# Fitting an antibody to a winged helix-turn-helix domain

The surface covered by this antibody Fv spans the target's N-terminus, several helices, a loop between them and neighbouring strands. The target is a winged helix-turn-helix domain-containing protein from Clostridium.

Target sequence: MGQCERVLQYIKDFGSINPAQAFLDLGCYRLGARIYDLRHKHGYSIKKTTISAKNRYGEAVSYAEYRLEDNNAE

Starting Fv: VH: QVQLLQGGAGLLKPSETLSLTCAVYGGSVSDYEWSWIRQPPGKGLEWIGEILDDESARYNPSLESRISISVDTSKNQVFLRVRFVTAADTAVYFCSGLGTRPTGPPLGLIWGQGTMVTVSS VL: DIVMTQSPLSLPVTPGEPASISCRSSQSLMMSPDMTYLVWYLQKPGQAPHLLIYLASIRESGVPGRFSGSGSGTDFTLKISRVEVEDVGVYYCMQDLEVSLTFGQGTKLEIK

Predicted complex (target, then binder):
Amino acid sequence: MGQCERVLQYIKDFGSINPAQAFLDLGCYRLGARIYDLRHKHGYSIKKTTISAKNRYGEAVSYAEYRLEDNNAE
Amino acid sequence: QVQLLQGGAGLLKPSETLSLTCAVYGGSVSDYEWSWIRQPPGKGLEWIGEILDDESARYNPSLESRISISVDTSKNQVFLRVRFVTAADTAVYFCSGLGTRPTGPPLGLIWGQGTMVTVSS
Amino acid sequence: DIVMTQSPLSLPVTPGEPASISCRSSQSLMMSPDMTYLVWYLQKPGQAPHLLIYLASIRESGVPGRFSGSGSGTDFTLKISRVEVEDVGVYYCMQDLEVSLTFGQGTKLEIK
């Protein structure tokens, strides 16, 4: 199973994926490039969302999160 | 330790096809994504393209019409072909692999020793 | 393609002194606070590039502690706290955010 298939399956299994999850859970270093491939070589509709959160020190952080798009509003 | 050994013809005439190999020892070619990078004498580094663990390839748009990258799992090798070479293709060509294990952090980065390719004018 | 611009292009130094190399990208390389896709290589004469820093600030195993990377977004710096003679060579920044990898022009570090 290639990296693109692993990323897609992760999104299906867990609802979303972020860069740290891809790196640590899948060994996928370049998530952005694999999302580009899924969108443009495989035809998937994938939404990028910027997530605002706090780290363990209470500092504000932002990170990319990817989800499969559907036609229903979420 | 995983090691790379590069091979292929290093002297070409214009219009010939450059064929280079990168043989993988101590590991599996299927566990890496592979890039080819070249460096003209005295100049900087230029990415040629990559091939993923599903054997799909992506190429530098400026070279795309002339380039192919492939993997032969039975020989445990990565290949680069550049068609219709000119003097502008004279460079040292490197292969580079980044591990892509399905679970856990990726394996470390490895580079071949480089192959000098000269295209006569 | 993301354009990578290095400065200076030539950096003569005296051993024992610090050195600093800048790299600027034409667009942000950050996907998350811990995932900024900027790489530093050192290429010694006659060798393949050697990885120094990845993800902007993470030192590769075996790289001396005098090397450090910093920056975020579009502006990045490689610092050498005390230059040693073995540090001579050409330093390249590279982005690996996009499918197409692009390199800076290189910075030649040499001894005065």

Every structure and binding outcome here is predicted by computation, not measured. Binder residues carry H: (heavy chain) or L: (light chain), numbered sequentially along each chain; unprefixed residues are the target's. Each candidate is made from and compared with the parent, the best design so far. Substitutions made together share responsibility for the outcome.

## Around the target's N-terminus and central loop

What do H:L52T in CDR-H2 and L:M31E in CDR-L1 do?

Result: Predicted binding is improved, and this candidate becomes the parent. L:E31 keeps methionine's contacts with P19 and the A64 backbone, while adding a salt bridge to K48 and a hydrogen bond to Y66. These plausibly outweigh the smaller H:T52's looser contact with R34.

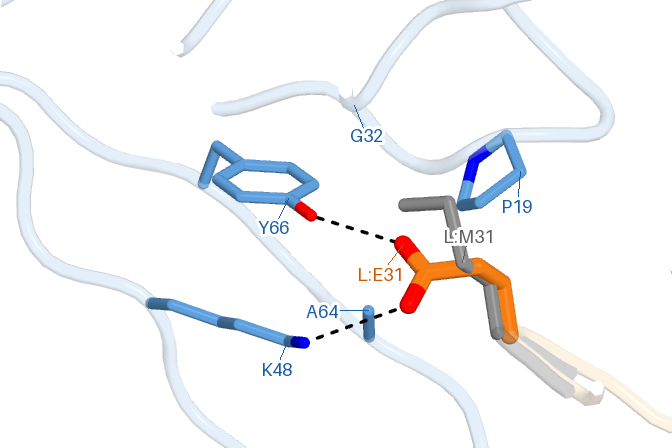
L:M31E beside P19, K48, A64 and Y66, with the old side chain gray, the new one orange and target residues blue. Each close-up shows one of several predicted models, with close polar atoms joined by dashes; the description keeps to bonds found in a majority of the models.

What follows from H:E33F (CDR-H1), H:P102D and H:P106L (CDR-H3), and L:L55F (CDR-L2)?

Result: Computed binding goes down sharply. H:E33 hydrogen-bonds to Q3 and forms salt bridges with R30 and R34; phenylalanine offers only packing, a likely cost. L:F55 adds contact with F23, while the CDR-H3 substitutions hardly engage the target.

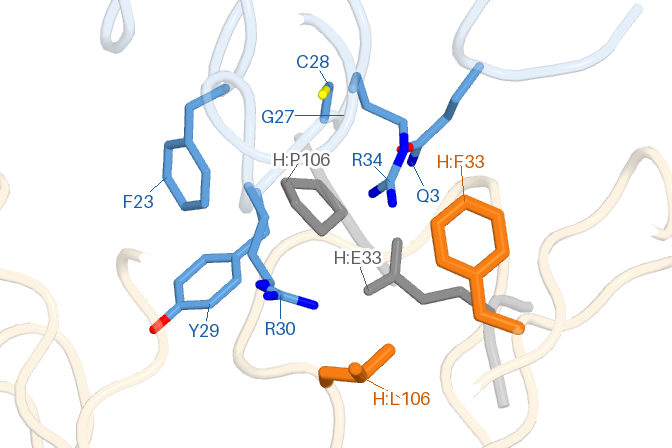
H:E33F and H:P106L with Q3, F23, R30 and R34.

How does a candidate with H:A57E (CDR-H2), H:T100Q and H:P106T (CDR-H3), and L:Y37V (CDR-L1) fare?

Result: It ranks far worse. No reliable binding arrangement emerges, so the new contacts are unknown. In the parent, H:A57's backbone bonds to K41, H:T100 rests against Q3, and L:Y37 both packs and hydrogen-bonds with Y29.

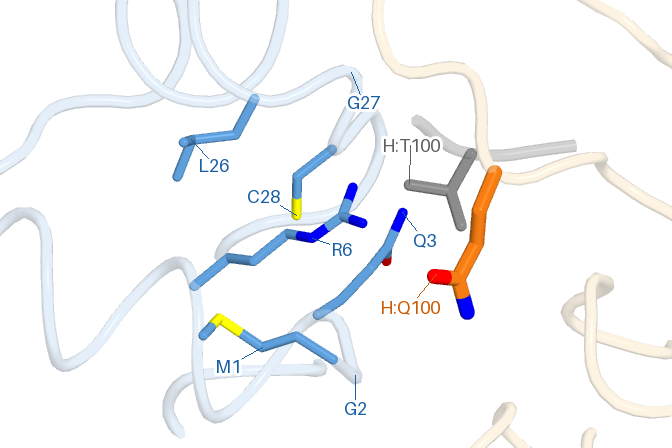
H:T100Q with Q3, R6 and G27.

What about L:E60A in CDR-L2 with L:D96S in CDR-L3?

Result: Predicted binding is reduced, though the contacts do not explain why. Serine preserves aspartate's interactions with Y29 and R30, and L:60 stays clear of the target.

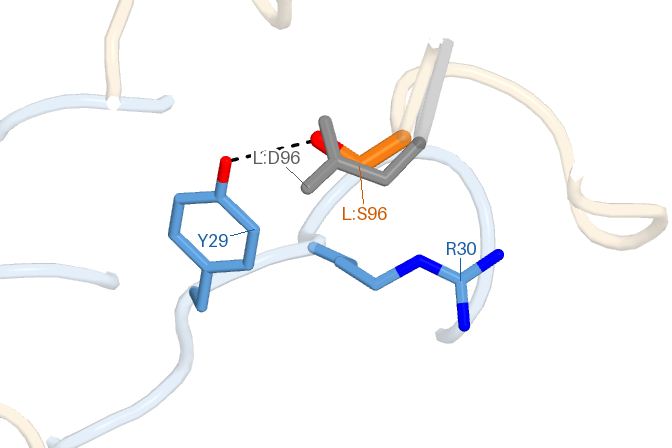
L:D96S beside Y29 and R30.

How do H:D53N (CDR-H2), L:P33K (CDR-L1) and L:L97K (CDR-L3) affect the design?

Result: It is predicted to bind much worse. Neutral H:N53 loses the salt bridge to R6 and keeps only a bond to Q3's backbone. L:K33 gives up proline's packing on V61, and L:K97 finds no partner. Added positive charge may also suit this arginine-rich surface poorly.

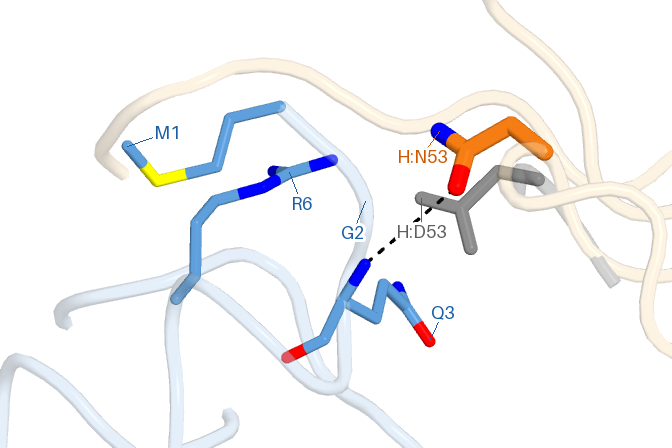
H:D53N near G2, Q3 and R6.

What happens with H:E33D in CDR-H1 and H:G99N in CDR-H3?

Result: Predicted binding is essentially unchanged, and the parent stays. The shorter aspartate loses R30 but still reaches Q3 and R34, apparently enough here. H:99 contributes little contact either way.

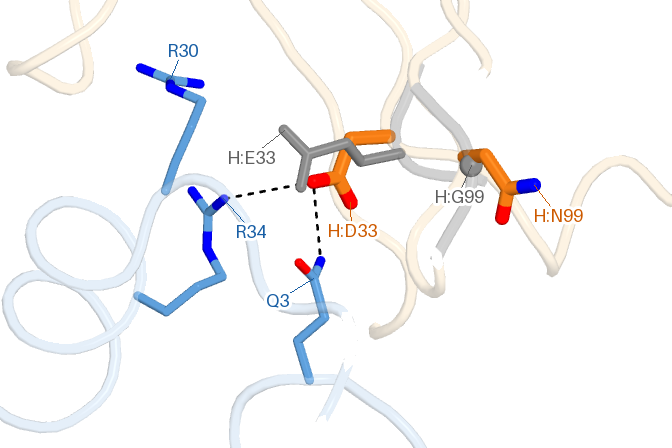
H:E33D and H:G99N with Q3, R30 and R34.

Where do L:L55N (CDR-L2) and L:V99Q (CDR-L3) leave the design?

Result: It ranks far worse. Polar L:N55 only grazes Y29, where leucine packs, and L:D96 also loses that ring. L:Q99 gains a hydrogen bond to Y36 but gives up valine's contacts with R30 and A33. Both sites may prefer nonpolar side chains.

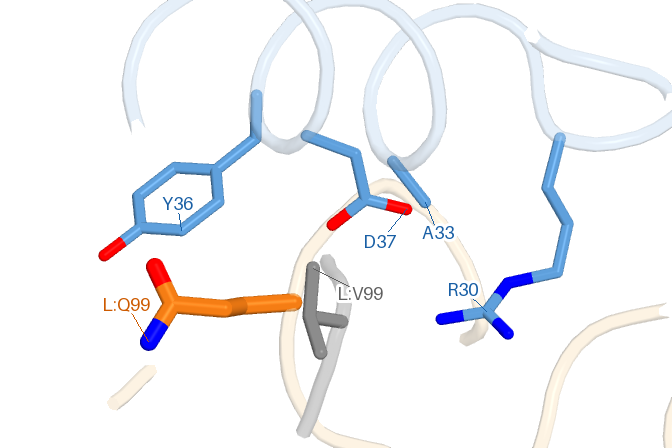
L:V99Q among R30, A33 and Y36.

What is the effect of H:E33Y (CDR-H1), H:L98D (CDR-H3) and L:L101S (CDR-L3)?

Result: Computed binding drops steeply. H:Y33 hydrogen-bonds to R34 but, like phenylalanine, cannot replace the salt bridges. H:D98 sets a charge against Y29 in place of leucine, probably a poor match. L:101 still only brushes R30.

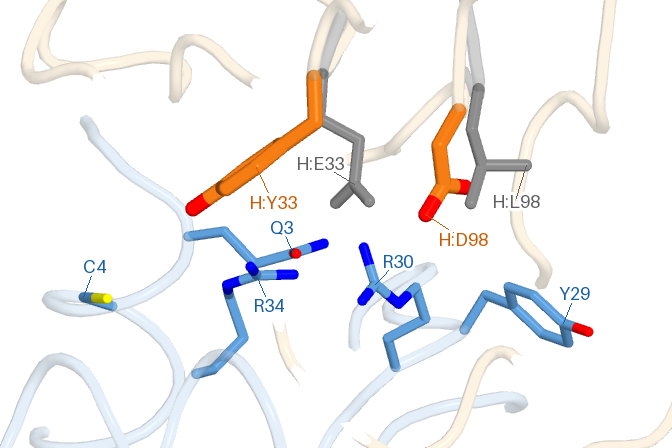
H:E33Y and H:L98D with Q3, Y29, R30 and R34.

## Along the target's D37 and K41 helix

How does H:R58W in CDR-H2 combine with L:D96W and L:V99D in CDR-L3?

Result: Predicted binding is greatly reduced. H:W58 packs against Y36 and K41 but forfeits arginine's salt bridge to D37, and L:W96 loses the hydrogen bond to Y29. L:D99 pairs with R30 and R34, yet sits near D37, which may repel it.

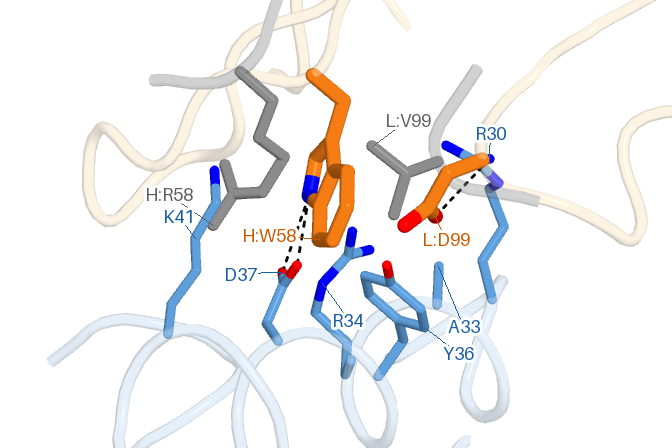
L:V99D and H:R58W with R30, R34, Y36, D37 and K41.

What comes of H:R58Q (CDR-H2), H:P102L (CDR-H3) and L:Y37L (CDR-L1)?

Result: The candidate ranks worse. H:Q58 bonds to K41 but leaves D37, and H:L102 remains peripheral. L:L37 still packs on Y29 but lacks the hydroxyl to bond with its backbone. Either lost polar contact could matter.

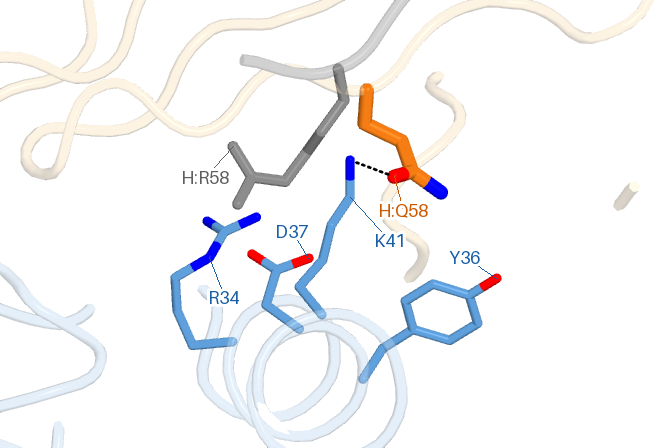
H:R58Q beside D37 and K41.

What do H:D54E, H:S56I and H:A57T in CDR-H2 do alongside L:S32A in CDR-L1?

Result: Computed binding goes up, making this the parent. The longer H:E54 packs along G2 to C4 and bonds to the C4 and E5 backbone, despite E5's like charge. H:I56 lies against D37 and K41, where serine makes little contact, and L:A32 retains Y63. The gains seem to outweigh two lost links, from H:57's backbone to K41 and from H:D53 to R6.

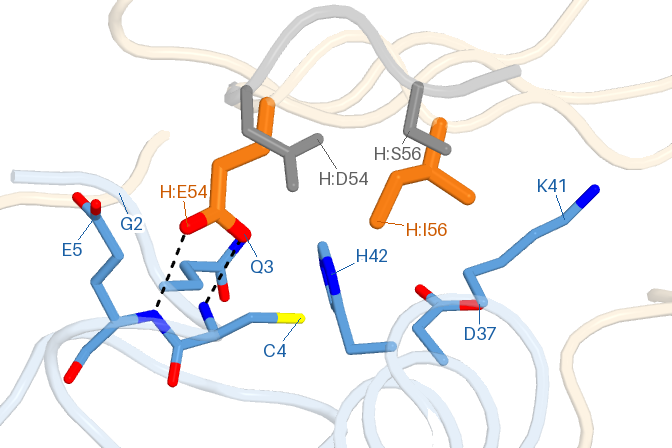
H:D54E and H:S56I with G2 through E5, D37 and K41.

How does the design respond to H:R58N (CDR-H2), H:P102L (CDR-H3) and L:L101E (CDR-L3)?

Result: It is predicted to bind better and becomes the parent. H:N58 trades the D37 salt bridge for hydrogen bonds to both D37 and K41, as an amide can donate and accept. L:E101 turns a glancing contact with R30 into a salt bridge. H:L102 merely skims G27, so probably contributes less.

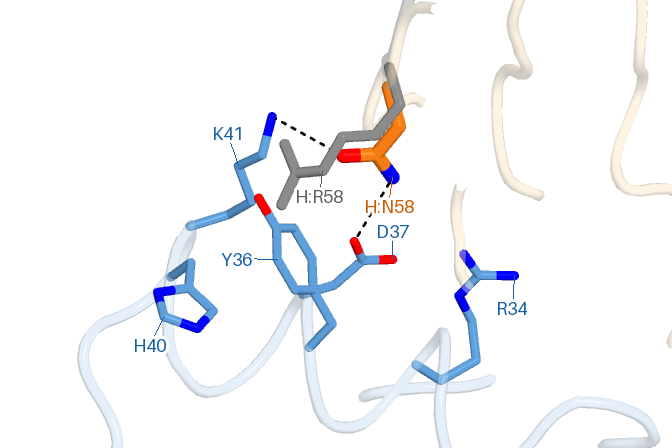
H:R58N with Y36, D37 and K41.

What about H:N58K (CDR-H2), H:G104D (CDR-H3), L:P33G (CDR-L1) and L:E101L (CDR-L3)?

Result: Predicted binding is reduced. H:K58 pairs with D37 but loses K41, while L:L101 surrenders the R30 salt bridge. H:D104 loses glycine's backbone bond to F23, and L:G33 exchanges V61 packing for a backbone bond to S62.

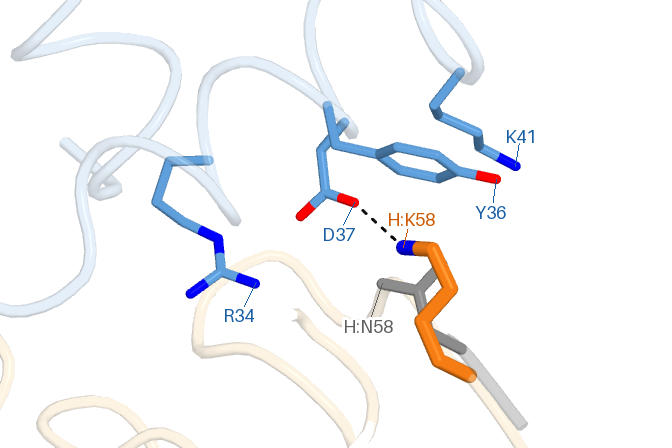
H:N58K with Y36, D37 and K41.

## The target's N-terminal edge, aromatic patch and strands

How do H:D53I in CDR-H2 and H:L98Y in CDR-H3 fare?

Result: Computed binding falls a long way. Isoleucine cannot make aspartate's hydrogen bonds to Q3 and loses steady contact altogether. H:Y98 still packs on Y29, which makes H:I53 the likelier cause.

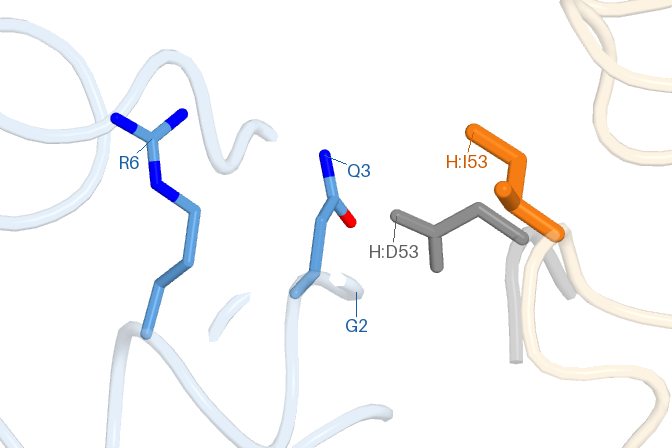
H:D53I near G2, Q3 and R6.

What follows from H:I56R (CDR-H2), H:L98V (CDR-H3), L:E31D (CDR-L1) and the framework substitution L:Y54K?

Result: The candidate ranks far worse. H:R56 abandons isoleucine's packing on D37 and K41, and the shorter H:V98 misses Y29. L:D31 keeps K48 but loses the Y66 hydrogen bond. L:K54 drops faint contacts with F23 and Y29.

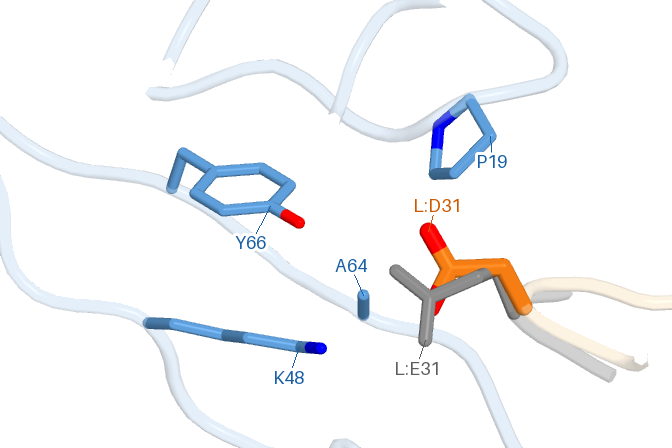
L:E31D with P19, K48, A64 and Y66.

What happens with H:T52I, H:D53F and H:E54V in CDR-H2, plus L:E98D in CDR-L3?

Result: Predicted binding is much reduced. H:F53 only packs against M1 and G2, and H:V54 disengages, so the lost hydrogen bonds to Q3, C4 and E5 are the probable cost. H:I52 and L:D98 preserve contact with R34 and R30, respectively.

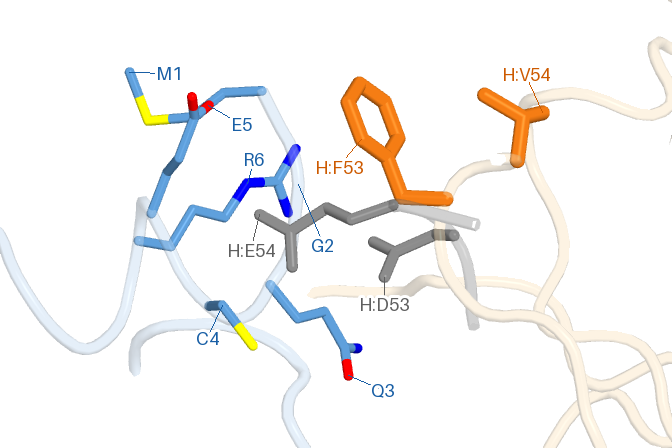
H:D53F and H:E54V beside M1 through R6.

What is the effect of L:A32N in CDR-L1 with L:L55M in CDR-L2?

Result: The design is predicted to bind worse. L:N32 keeps Y63 and adds contacts with P19 and the A64 backbone. However, L:M55 loses leucine's packing on F23 and Y29, which may count for more.

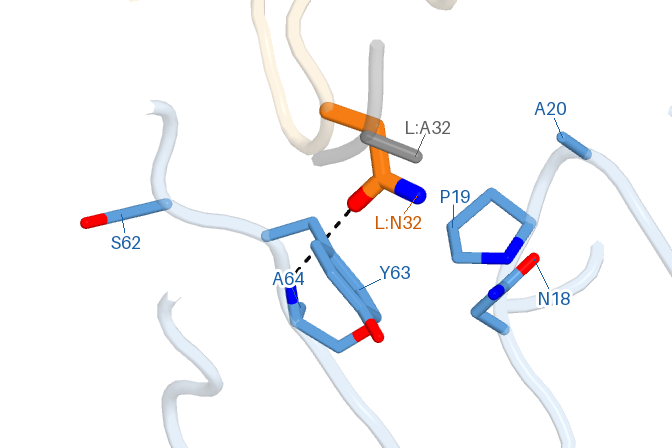
L:A32N with P19, Y63 and A64.

How do H:L98P and H:P105R (CDR-H3), L:E31Y (CDR-L1) and L:V99A (CDR-L3) change things?

Result: Computed binding goes down markedly. H:P98 leaves Y29, H:R105 leaves F23, and the smaller L:A99 loses A33. L:Y31 packs on P19, G32 and A64, but without glutamate's links to K48 and Y66.

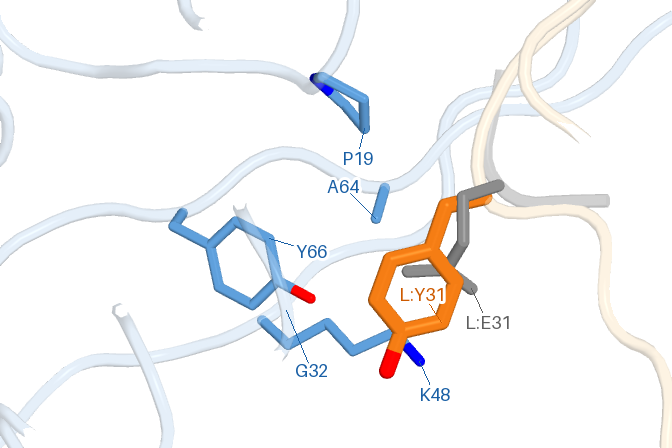
L:E31Y with P19, G32, K48, A64 and Y66.

## The whole interface

The best design carries H:L52T, H:D54E, H:S56I, H:A57T, H:R58N, H:P102L, L:M31E, L:S32A and L:L101E. It ranks far better than the start, with a confidently predicted interface.

Final Fv: VH: QVQLLQGGAGLLKPSETLSLTCAVYGGSVSDYEWSWIRQPPGKGLEWIGEITDEEITNYNPSLESRISISVDTSKNQVFLRVRFVTAADTAVYFCSGLGTRLTGPPLGLIWGQGTMVTVSS VL: DIVMTQSPLSLPVTPGEPASISCRSSQSLMEAPDMTYLVWYLQKPGQAPHLLIYLASIRESGVPGRFSGSGSGTDFTLKISRVEVEDVGVYYCMQDLEVSETFGQGTKLEIK

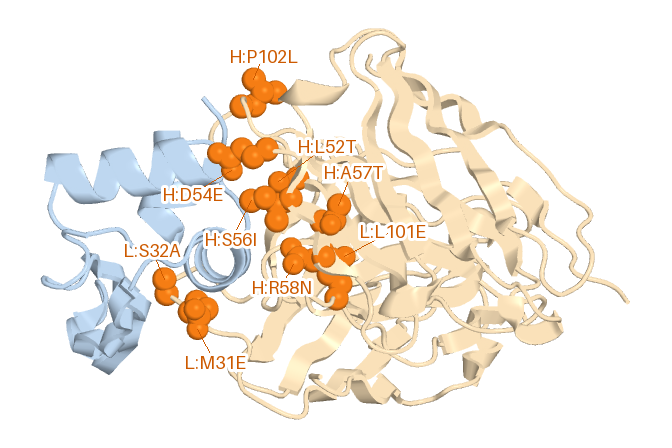
The final complex, target pale blue and binder pale orange, with side chains that differ from the start as orange spheres.

The predictions favor acidic side chains facing the target's basic ones: H:E33 (aspartate is tolerated) and H:E50 at R30 and R34, L:E101 at R30, and L:E31 at K48. At the N-terminus, they favor the hydrogen bonds of H:D53 and H:E54. Beside D37 and K41, they favor isoleucine at H:56 and asparagine, which bonds to both, at H:58.

F23 and Y29 appear to want nonpolar packing from H:L98, H:P105, H:L107 and L:L55, with L:Y37 and L:D96 hydrogen-bonding to Y29. L:V99 suits A33 and Y36.

Although no substitution is tested alone, the predictions argue against aromatics at H:33, nonpolar residues at H:53, added positive charge, and trading away packing around Y29.